Nanobody edits against an HTH cro/C1-type domain-containing protein

The target, an HTH cro/C1-type domain-containing protein from Actinomycetes: MQNNHINRRKAFGARLRALRTTAGLTQERLAERAGFDRSFYVEVEHGKHSLLLDRVFDLADALDVDIVELFSSPEHN

The starting binder, a nanobody (VHH): QVQLVESGGGLVQSGDSLRLSCTASGRILDDYLTGWYRQAPGKRRELVADITPVGIKYYADSVKGRFTISRDNTKDTVYLQMNSLKPEDTAVYYCNATPIGSDIQYWGKGTQVTVSS

Computed backbone of the complex, before any changes:
């Protein structure tokens, strides 16, 4: 496993957390919406898992965002 | 303490519509994630629909296209419009309200919805 995939998963998890908190969702409720086990979802936010593509679409649907939002870096720094 | 009171349940025929209402005592809906769960006998409670404080809605696949959630913050009320009801929608429907950033959840007592074939 290349180190850049670890960083990619962590970046994805951080972006996911940002979108979830902006939407006003708890980790439990987003997991319920998206059909995730809650503890597994928490680990996804921490970059601990590589997701199947369908699971990424499930998260986008649960957040009501386009899938590209999950891969966008915040422009604000 | 927040109290949630559901209304609008009843016995209807397949294909009918019902509108559930959930009214909160106090001003909870401004900053609350609110929605509806249901539980049929012998089954686990499941999330049916909810709406975030900023208006982002969710529907379970089994009700998508048939149910509509909405909120009226001036009345502290959340609605579930249920169209094209099916016997499998038979359950006790519970209102839920969850403050943002909290593990505390408030539950209503439930309202029975029964759909006969």
């Amino acid at each position: 496993m290349q180190n850049n995939h670890i960083n990619r998963r962590k970046a994805f998890g951080a972006r996911l957390r940002a979108l979830r908190t902006t939407a006003g969702l708890t980790q439990e409720r987003l997991a319920e919406r998206a059909g995730f086990d809650r503890s597994f979802y928490v680990e996804v936010e921490h970059g601990k898992h590589s997701l199947l593509l369908d699971r990424v679409f499930d998260l986008a649907d649960a957040l009501d965002v386009d899938i590209v939002e999950l891969f966008s870096s915040p422009e604000h720094n | 303490q927040v109290q949630l009171v559901e209304s609008g349940g009843g016995l209807v025929q397949s294909g009918d519509s019902l509108r559930l209402s959930c009214t909160a005592s106090g001003r909870i809906l401004d900053d609350y994630l609110t929605g509806w769960y249901r539980q049929a006998p012998g089954k686990r409670r499941e999330l049916v629909a909810d709406i975030t404080p900023v208006g982002i809605k969710y529907y379970a696949d089994s009700v998508k296209g048939r149910f509509t959630i909405s909120r009226d913050n001036t009345k502290d009320t959340v609605y579930l419009q249920m169209n094209s009801l099916k016997p499998e929608d038979t359950a006790v429907y519970y209102c839920n309200a969850t403050p943002i950033g909290s593990d505390i959840q408030y539950w209503g007592k439930g309202t029975q919805v029964t759909v006969s074939s």

The site on the target comprises the helical residues Thr22, Ala23, Glu28, Arg29, Glu32, Arg33 and Leu63 and the loop residues Gly24, Leu25, Thr26 and Asp64. It places a small, largely nonpolar patch beside a charged stretch of helix. All structures and binding outcomes here are computed predictions, and none is measured in an assay.

Residues are numbered sequentially along each chain, not by an antibody scheme. Every edit is in the binder, and each mutant is built from and compared with the working design, the best so far.

(1) If Ile56 to Tyr is introduced, the predicted result is a large impairment of binding. In CDR2, Ile56 packs on target Ala23 and makes a backbone hydrogen bond to target Arg33. The mutant cannot be placed confidently on the target, which suggests that a long aromatic side chain is too bulky here.

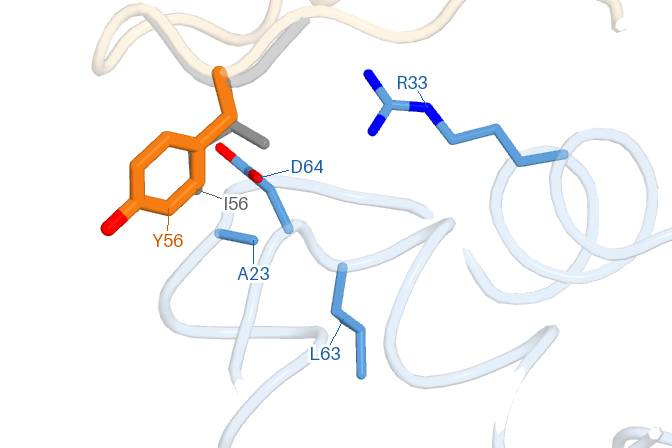
Ile56 to Tyr, overlaid on the earlier pose near target Ala23, Arg33, Leu63 and Asp64, with the old side chain gray, the new one orange and target residues blue. Dashes in these pictures mark polar contacts in a single prediction; the text counts only contacts that most of the models share.

(2) Taken on its own, Tyr58 to Phe appears binding-neutral in the model. This CDR2 residue packs on target Arg33 with or without its hydroxyl. An aromatic ring suits the flat, charged end of an arginine and may be enough in this setting. The working design keeps Tyr58.

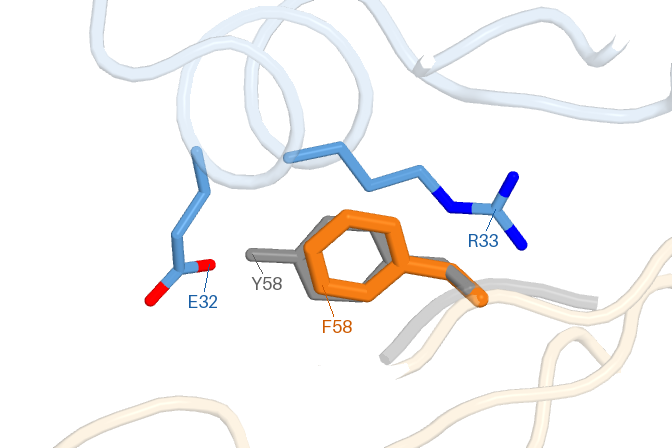
Tyr58 to Phe, with target Glu32 and Arg33.

(3) The binder bearing Tyr58 to Asp is predicted to underperform the working design by a wide margin. The ring that lies against target Arg33 is gone, and no reliable binding mode emerges. Aspartate could in principle pair with arginine, but it is short and probably cannot replace that broad contact.

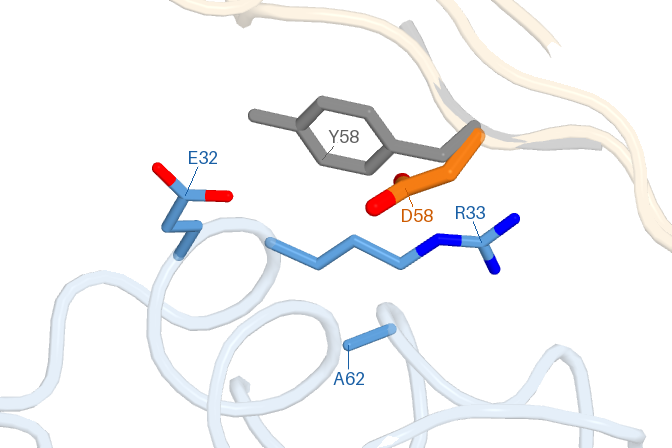
Tyr58 to Asp, overlaid on the earlier pose near target Glu32, Arg33 and Ala62.

(4) With Ile56 to Val, the computed verdict for binding is essentially no change. Valine retains both the packing on target Ala23 and the backbone hydrogen bond to target Arg33. A compact, branched hydrophobic residue seems sufficient, and isoleucine's extra carbon dispensable. Ile56 stays in the working design.

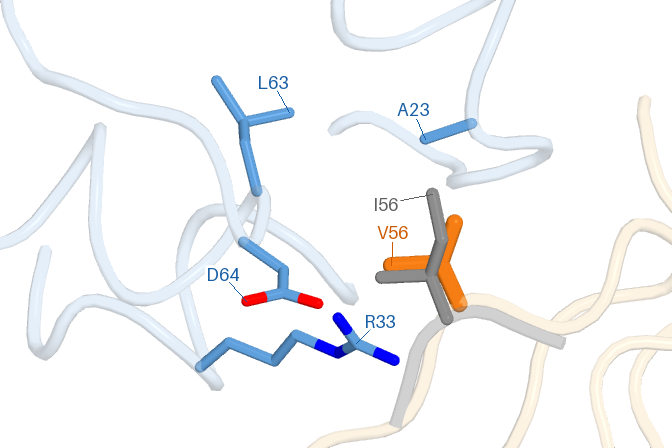
Ile56 to Val, with target Ala23, Arg33, Leu63 and Asp64.

(5) As a single edit, Thr52 to Phe strongly disfavors predicted binding. In CDR2, Thr52 hydrogen-bonds to the backbone of target Ala23 and packs on target Ala23 and Leu25. The mutant's position on the target is uncertain. Phenylalanine has no hydroxyl for that bond and is probably too large for so close an approach.

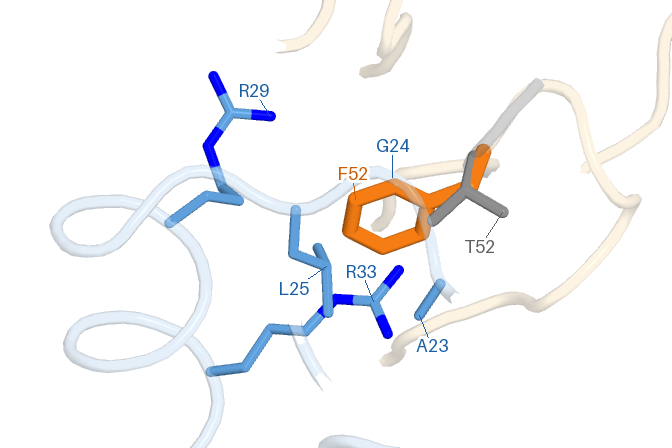
Thr52 to Phe, overlaid on the earlier pose near target Ala23, Gly24, Leu25, Arg29 and Arg33.

(6) The mutant carrying Leu33 to Phe is expected to bind far less well than the working design. In CDR1, Leu33 packs on target Leu25 and Arg29, whereas phenylalanine yields no dependable model of the complex. Both residues are hydrophobic, so the ring's size and flat shape are the likely problem.

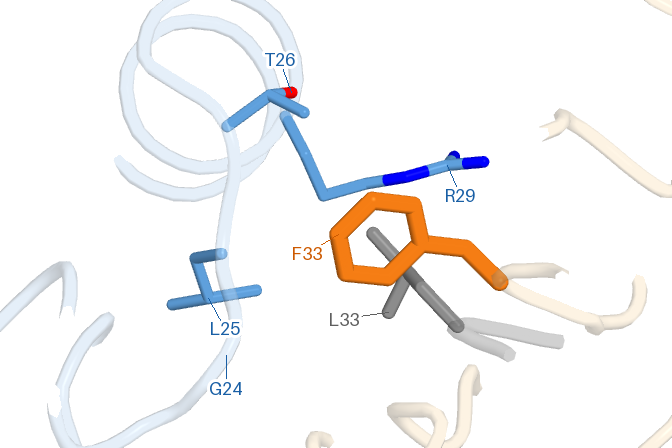
Leu33 to Phe, with target Gly24, Leu25, Thr26 and Arg29.

(7) If Val54 is changed to Asn, predicted binding is severely impaired. This CDR2 valine rests on target Ala23, and with asparagine the binder finds no well-defined placement. Alanine's methyl group offers an amide no hydrogen-bonding partner, so the position probably needs a nonpolar residue.

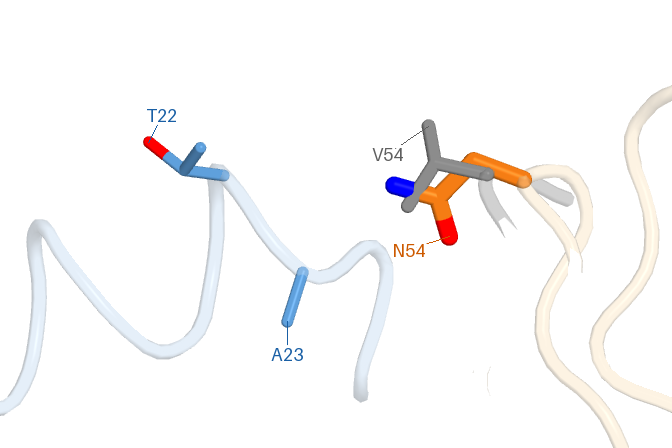
Val54 to Asn, with target Thr22 and Ala23.

(8) By itself, Asp50 to Gly weighs heavily against binding in the prediction. In CDR2, Asp50 packs on target Arg29 and forms salt bridges with target Arg29 and Arg33. Glycine removes the side chain, and the docking becomes unreliable. The likely loss is a negative charge well placed to balance the neighboring arginines.

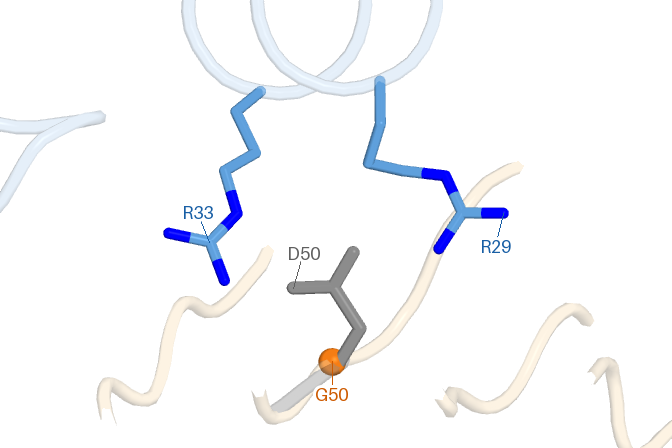
Asp50 to Gly, overlaid on the earlier pose near target Arg29 and Arg33.

(9) The binder bearing both Thr52 to Glu and Ile56 to Phe is predicted to fall far below the working design. The original residues both contact target Ala23, and the mutant has no trustworthy bound structure. A charge in place of the hydroxyl at 52 or a bulky ring at 56 could be responsible, and this mutant cannot separate them.

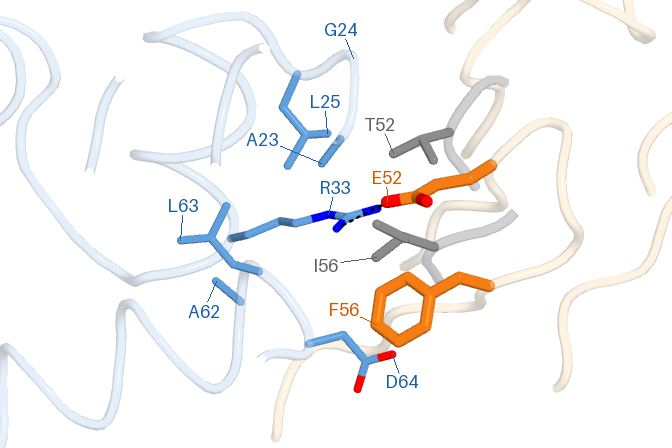
Thr52 to Glu and Ile56 to Phe, with target Ala23, Gly24, Leu25, Arg33 and Leu63 among the residues drawn.

(10) If Asp30 to Ser is introduced, the predicted verdict for binding is improvement. Neither residue at this CDR1 position touches the target consistently, but binder Pro53 in CDR2 now packs on target Gly24. The effect is presumably indirect, perhaps a small shift in how the loops settle. Ser30 is carried into the working design.

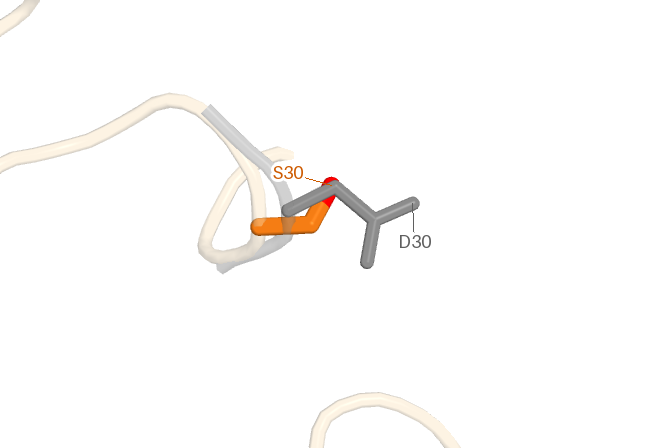
Asp30 to Ser, with no target residue close enough to be drawn.

(11) Added alone to the Ser30 working design, Leu33 to Phe appears to disfavor modelled binding strongly. Leucine's packing on target Leu25 and Arg29 again gives way to an uncertain complex. The same result in both backgrounds supports a local mismatch of shape.

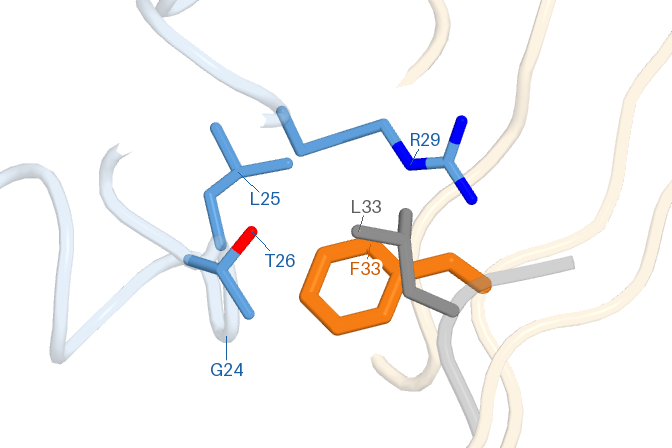
Leu33 to Phe, with target Gly24, Leu25, Thr26 and Arg29.

(12) The mutant with Gln105 to Trp is predicted to perform far worse than the working design. In CDR3, Gln105 hydrogen-bonds to target Glu28, and with tryptophan no convincing arrangement of the chains is found. A flexible amide probably suits this charged surface better than a large, rigid indole.

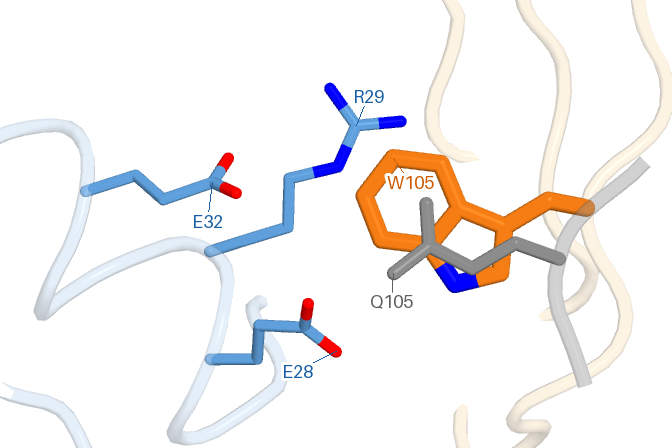
Gln105 to Trp, with target Glu28, Arg29 and Glu32.

(13) When Pro99 is changed to Asp, binding is expected to improve. This CDR3 proline only grazes target Thr26, and the aspartate makes no persistent contact with the target, so the contacts do not explain the gain. Removing proline's backbone constraint may let the loop sit more favorably. Asp99 joins Ser30 in the working design.

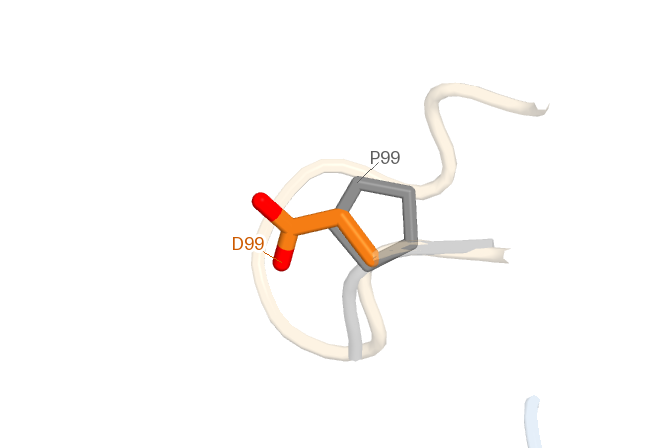
Pro99 to Asp, with no target residue close enough to be drawn.

(14) Taken together, Thr52 to Leu and Ile56 to Met sharply disfavor predicted binding. In the working design, Thr52 packs on target Ala23, Gly24 and Leu25 while bonding to the Ala23 backbone, and Ile56 also rests on Ala23. The mutant is not docked with any confidence. Leucine lacks the hydroxyl and methionine is longer than isoleucine, but neither edit can be blamed individually.

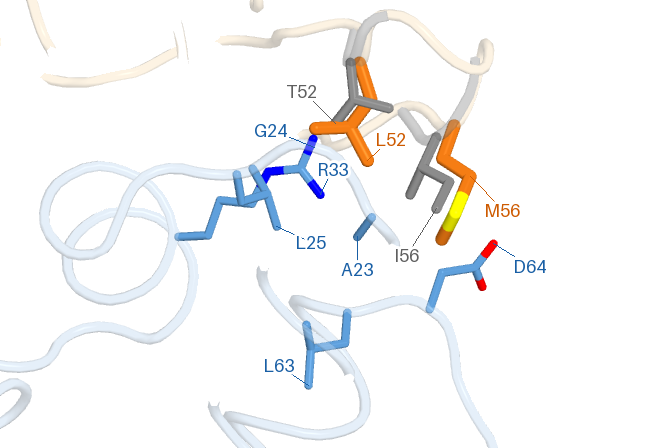
Thr52 to Leu and Ile56 to Met, overlaid on the earlier pose near target Ala23, Gly24, Leu25, Arg33, Leu63 and Asp64.

(15) The binder bearing Tyr58 to Phe, now alongside Ser30 and Asp99, underperforms the working design in predicted binding. The ring still packs on target Arg33, so the contacts give no reason for the decline. Since the same edit is neutral in mutant 2, any benefit of the hydroxyl seems to depend on the background. Tyr58 is retained.

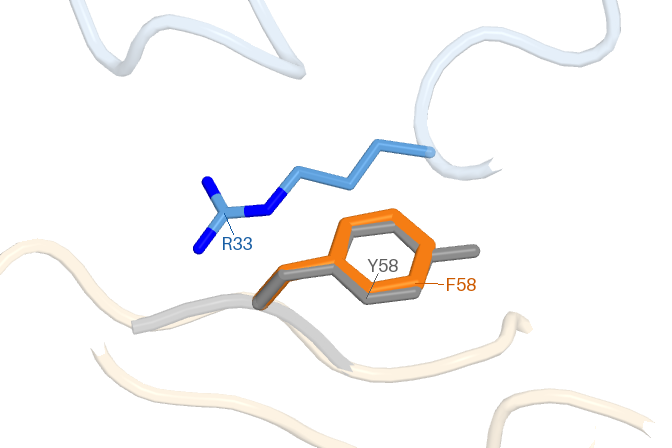
Tyr58 to Phe, with target Arg33.

(16) If Ile100 to Val and Asp103 to Glu are introduced together in CDR3, predicted binding improves. Ile100 packs on target Gly24, whereas Val100 packs on target Gly24, Leu25 and Thr26. Asp103 packs on target Thr26, which Glu103 only brushes. The smaller valine may let CDR3 lie closer along the target loop, although neither edit is tested alone. Both enter the working design.

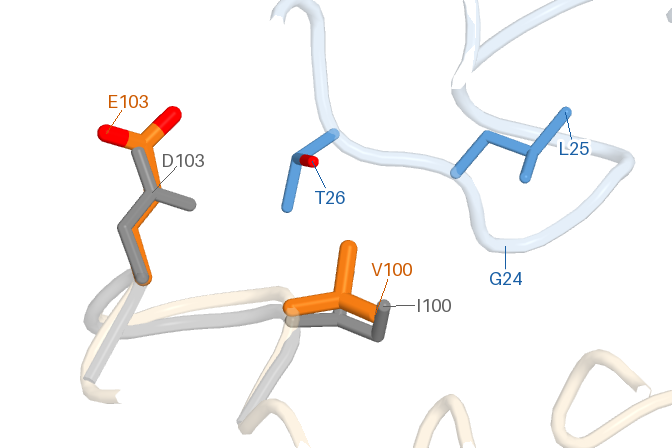
Ile100 to Val and Asp103 to Glu, with target Gly24, Leu25 and Thr26.

(17) Taken on its own, Thr52 to Asp is computed to disfavor binding greatly. Threonine's hydrogen bond to the target Ala23 backbone and its packing on target Ala23, Gly24 and Leu25 give way to a poorly defined complex. Aspartate is similar in size, so smallness is apparently not enough. A charge probably fits badly against this largely nonpolar patch.

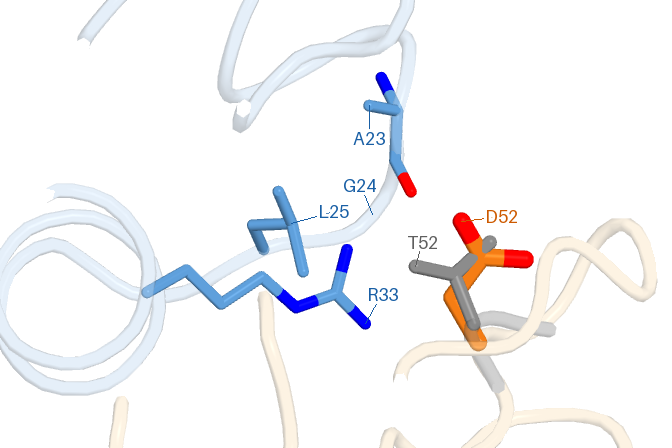
Thr52 to Asp, with target Ala23, Gly24, Leu25 and Arg33.

(18) The binder bearing Leu33 to Gln is predicted to trail the working design by a large margin. Glutamine still packs on target Leu25 and Arg29, so the difference probably lies in the quality of the contact, with a polar amide now against a hydrophobic leucine. Together with the phenylalanine mutants, this suggests that position 33 needs both nonpolar character and a leucine-like shape.

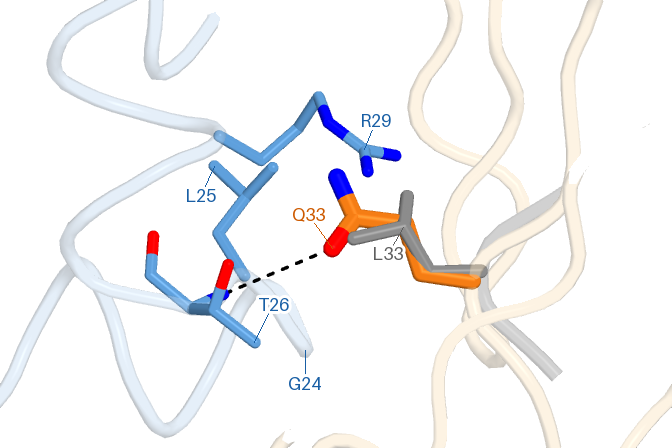
Leu33 to Gln, with target Gly24, Leu25, Thr26 and Arg29.

The best design overall is mutant 16, which carries Asp30 to Ser, Pro99 to Asp, Ile100 to Val and Asp103 to Glu. Its predicted binding is far better than that of the starting binder, although confidence in the modelled interface is only moderate.

The final sequence: QVQLVESGGGLVQSGDSLRLSCTASGRILSDYLTGWYRQAPGKRRELVADITPVGIKYYADSVKGRFTISRDNTKDTVYLQMNSLKPEDTAVYYCNATDVGSEIQYWGKGTQVTVSS

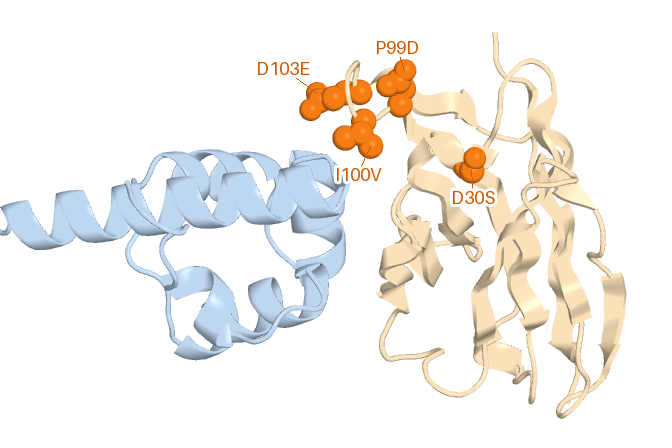
The whole final complex, with the target pale blue, the binder pale orange and the side chains that differ from the start shown as orange spheres.

On the target's charged helix, the predictions favor an acidic residue at binder position 50 to pair with target Arg29 and Arg33. They also favor an aromatic ring at 58 against Arg33, with tyrosine the safer choice, and glutamine at 105 to bond with target Glu28. Binder Tyr37, Asn96 and Thr98 add hydrogen bonds to Arg29, and the framework residues Tyr37 and Leu47 cover Arg29 and Glu32, though none of these positions is varied here.

On the patch from target Ala23 to Thr26, the predictions favor compact, uncharged binder residues: leucine at 33, threonine with its hydroxyl at 52, valine at 54, and isoleucine or valine at 56. Pro53 and Val100 complete the packing on this loop in the final design.

The predictions argue against bulky rings at 33, 52, 56 and 105, amides at 33 and 54, aspartate at 52 and 58, and removing the side chain at 50. The predicted gains come from leaving those central contacts intact and editing around them, at CDR1 position 30 and in CDR3.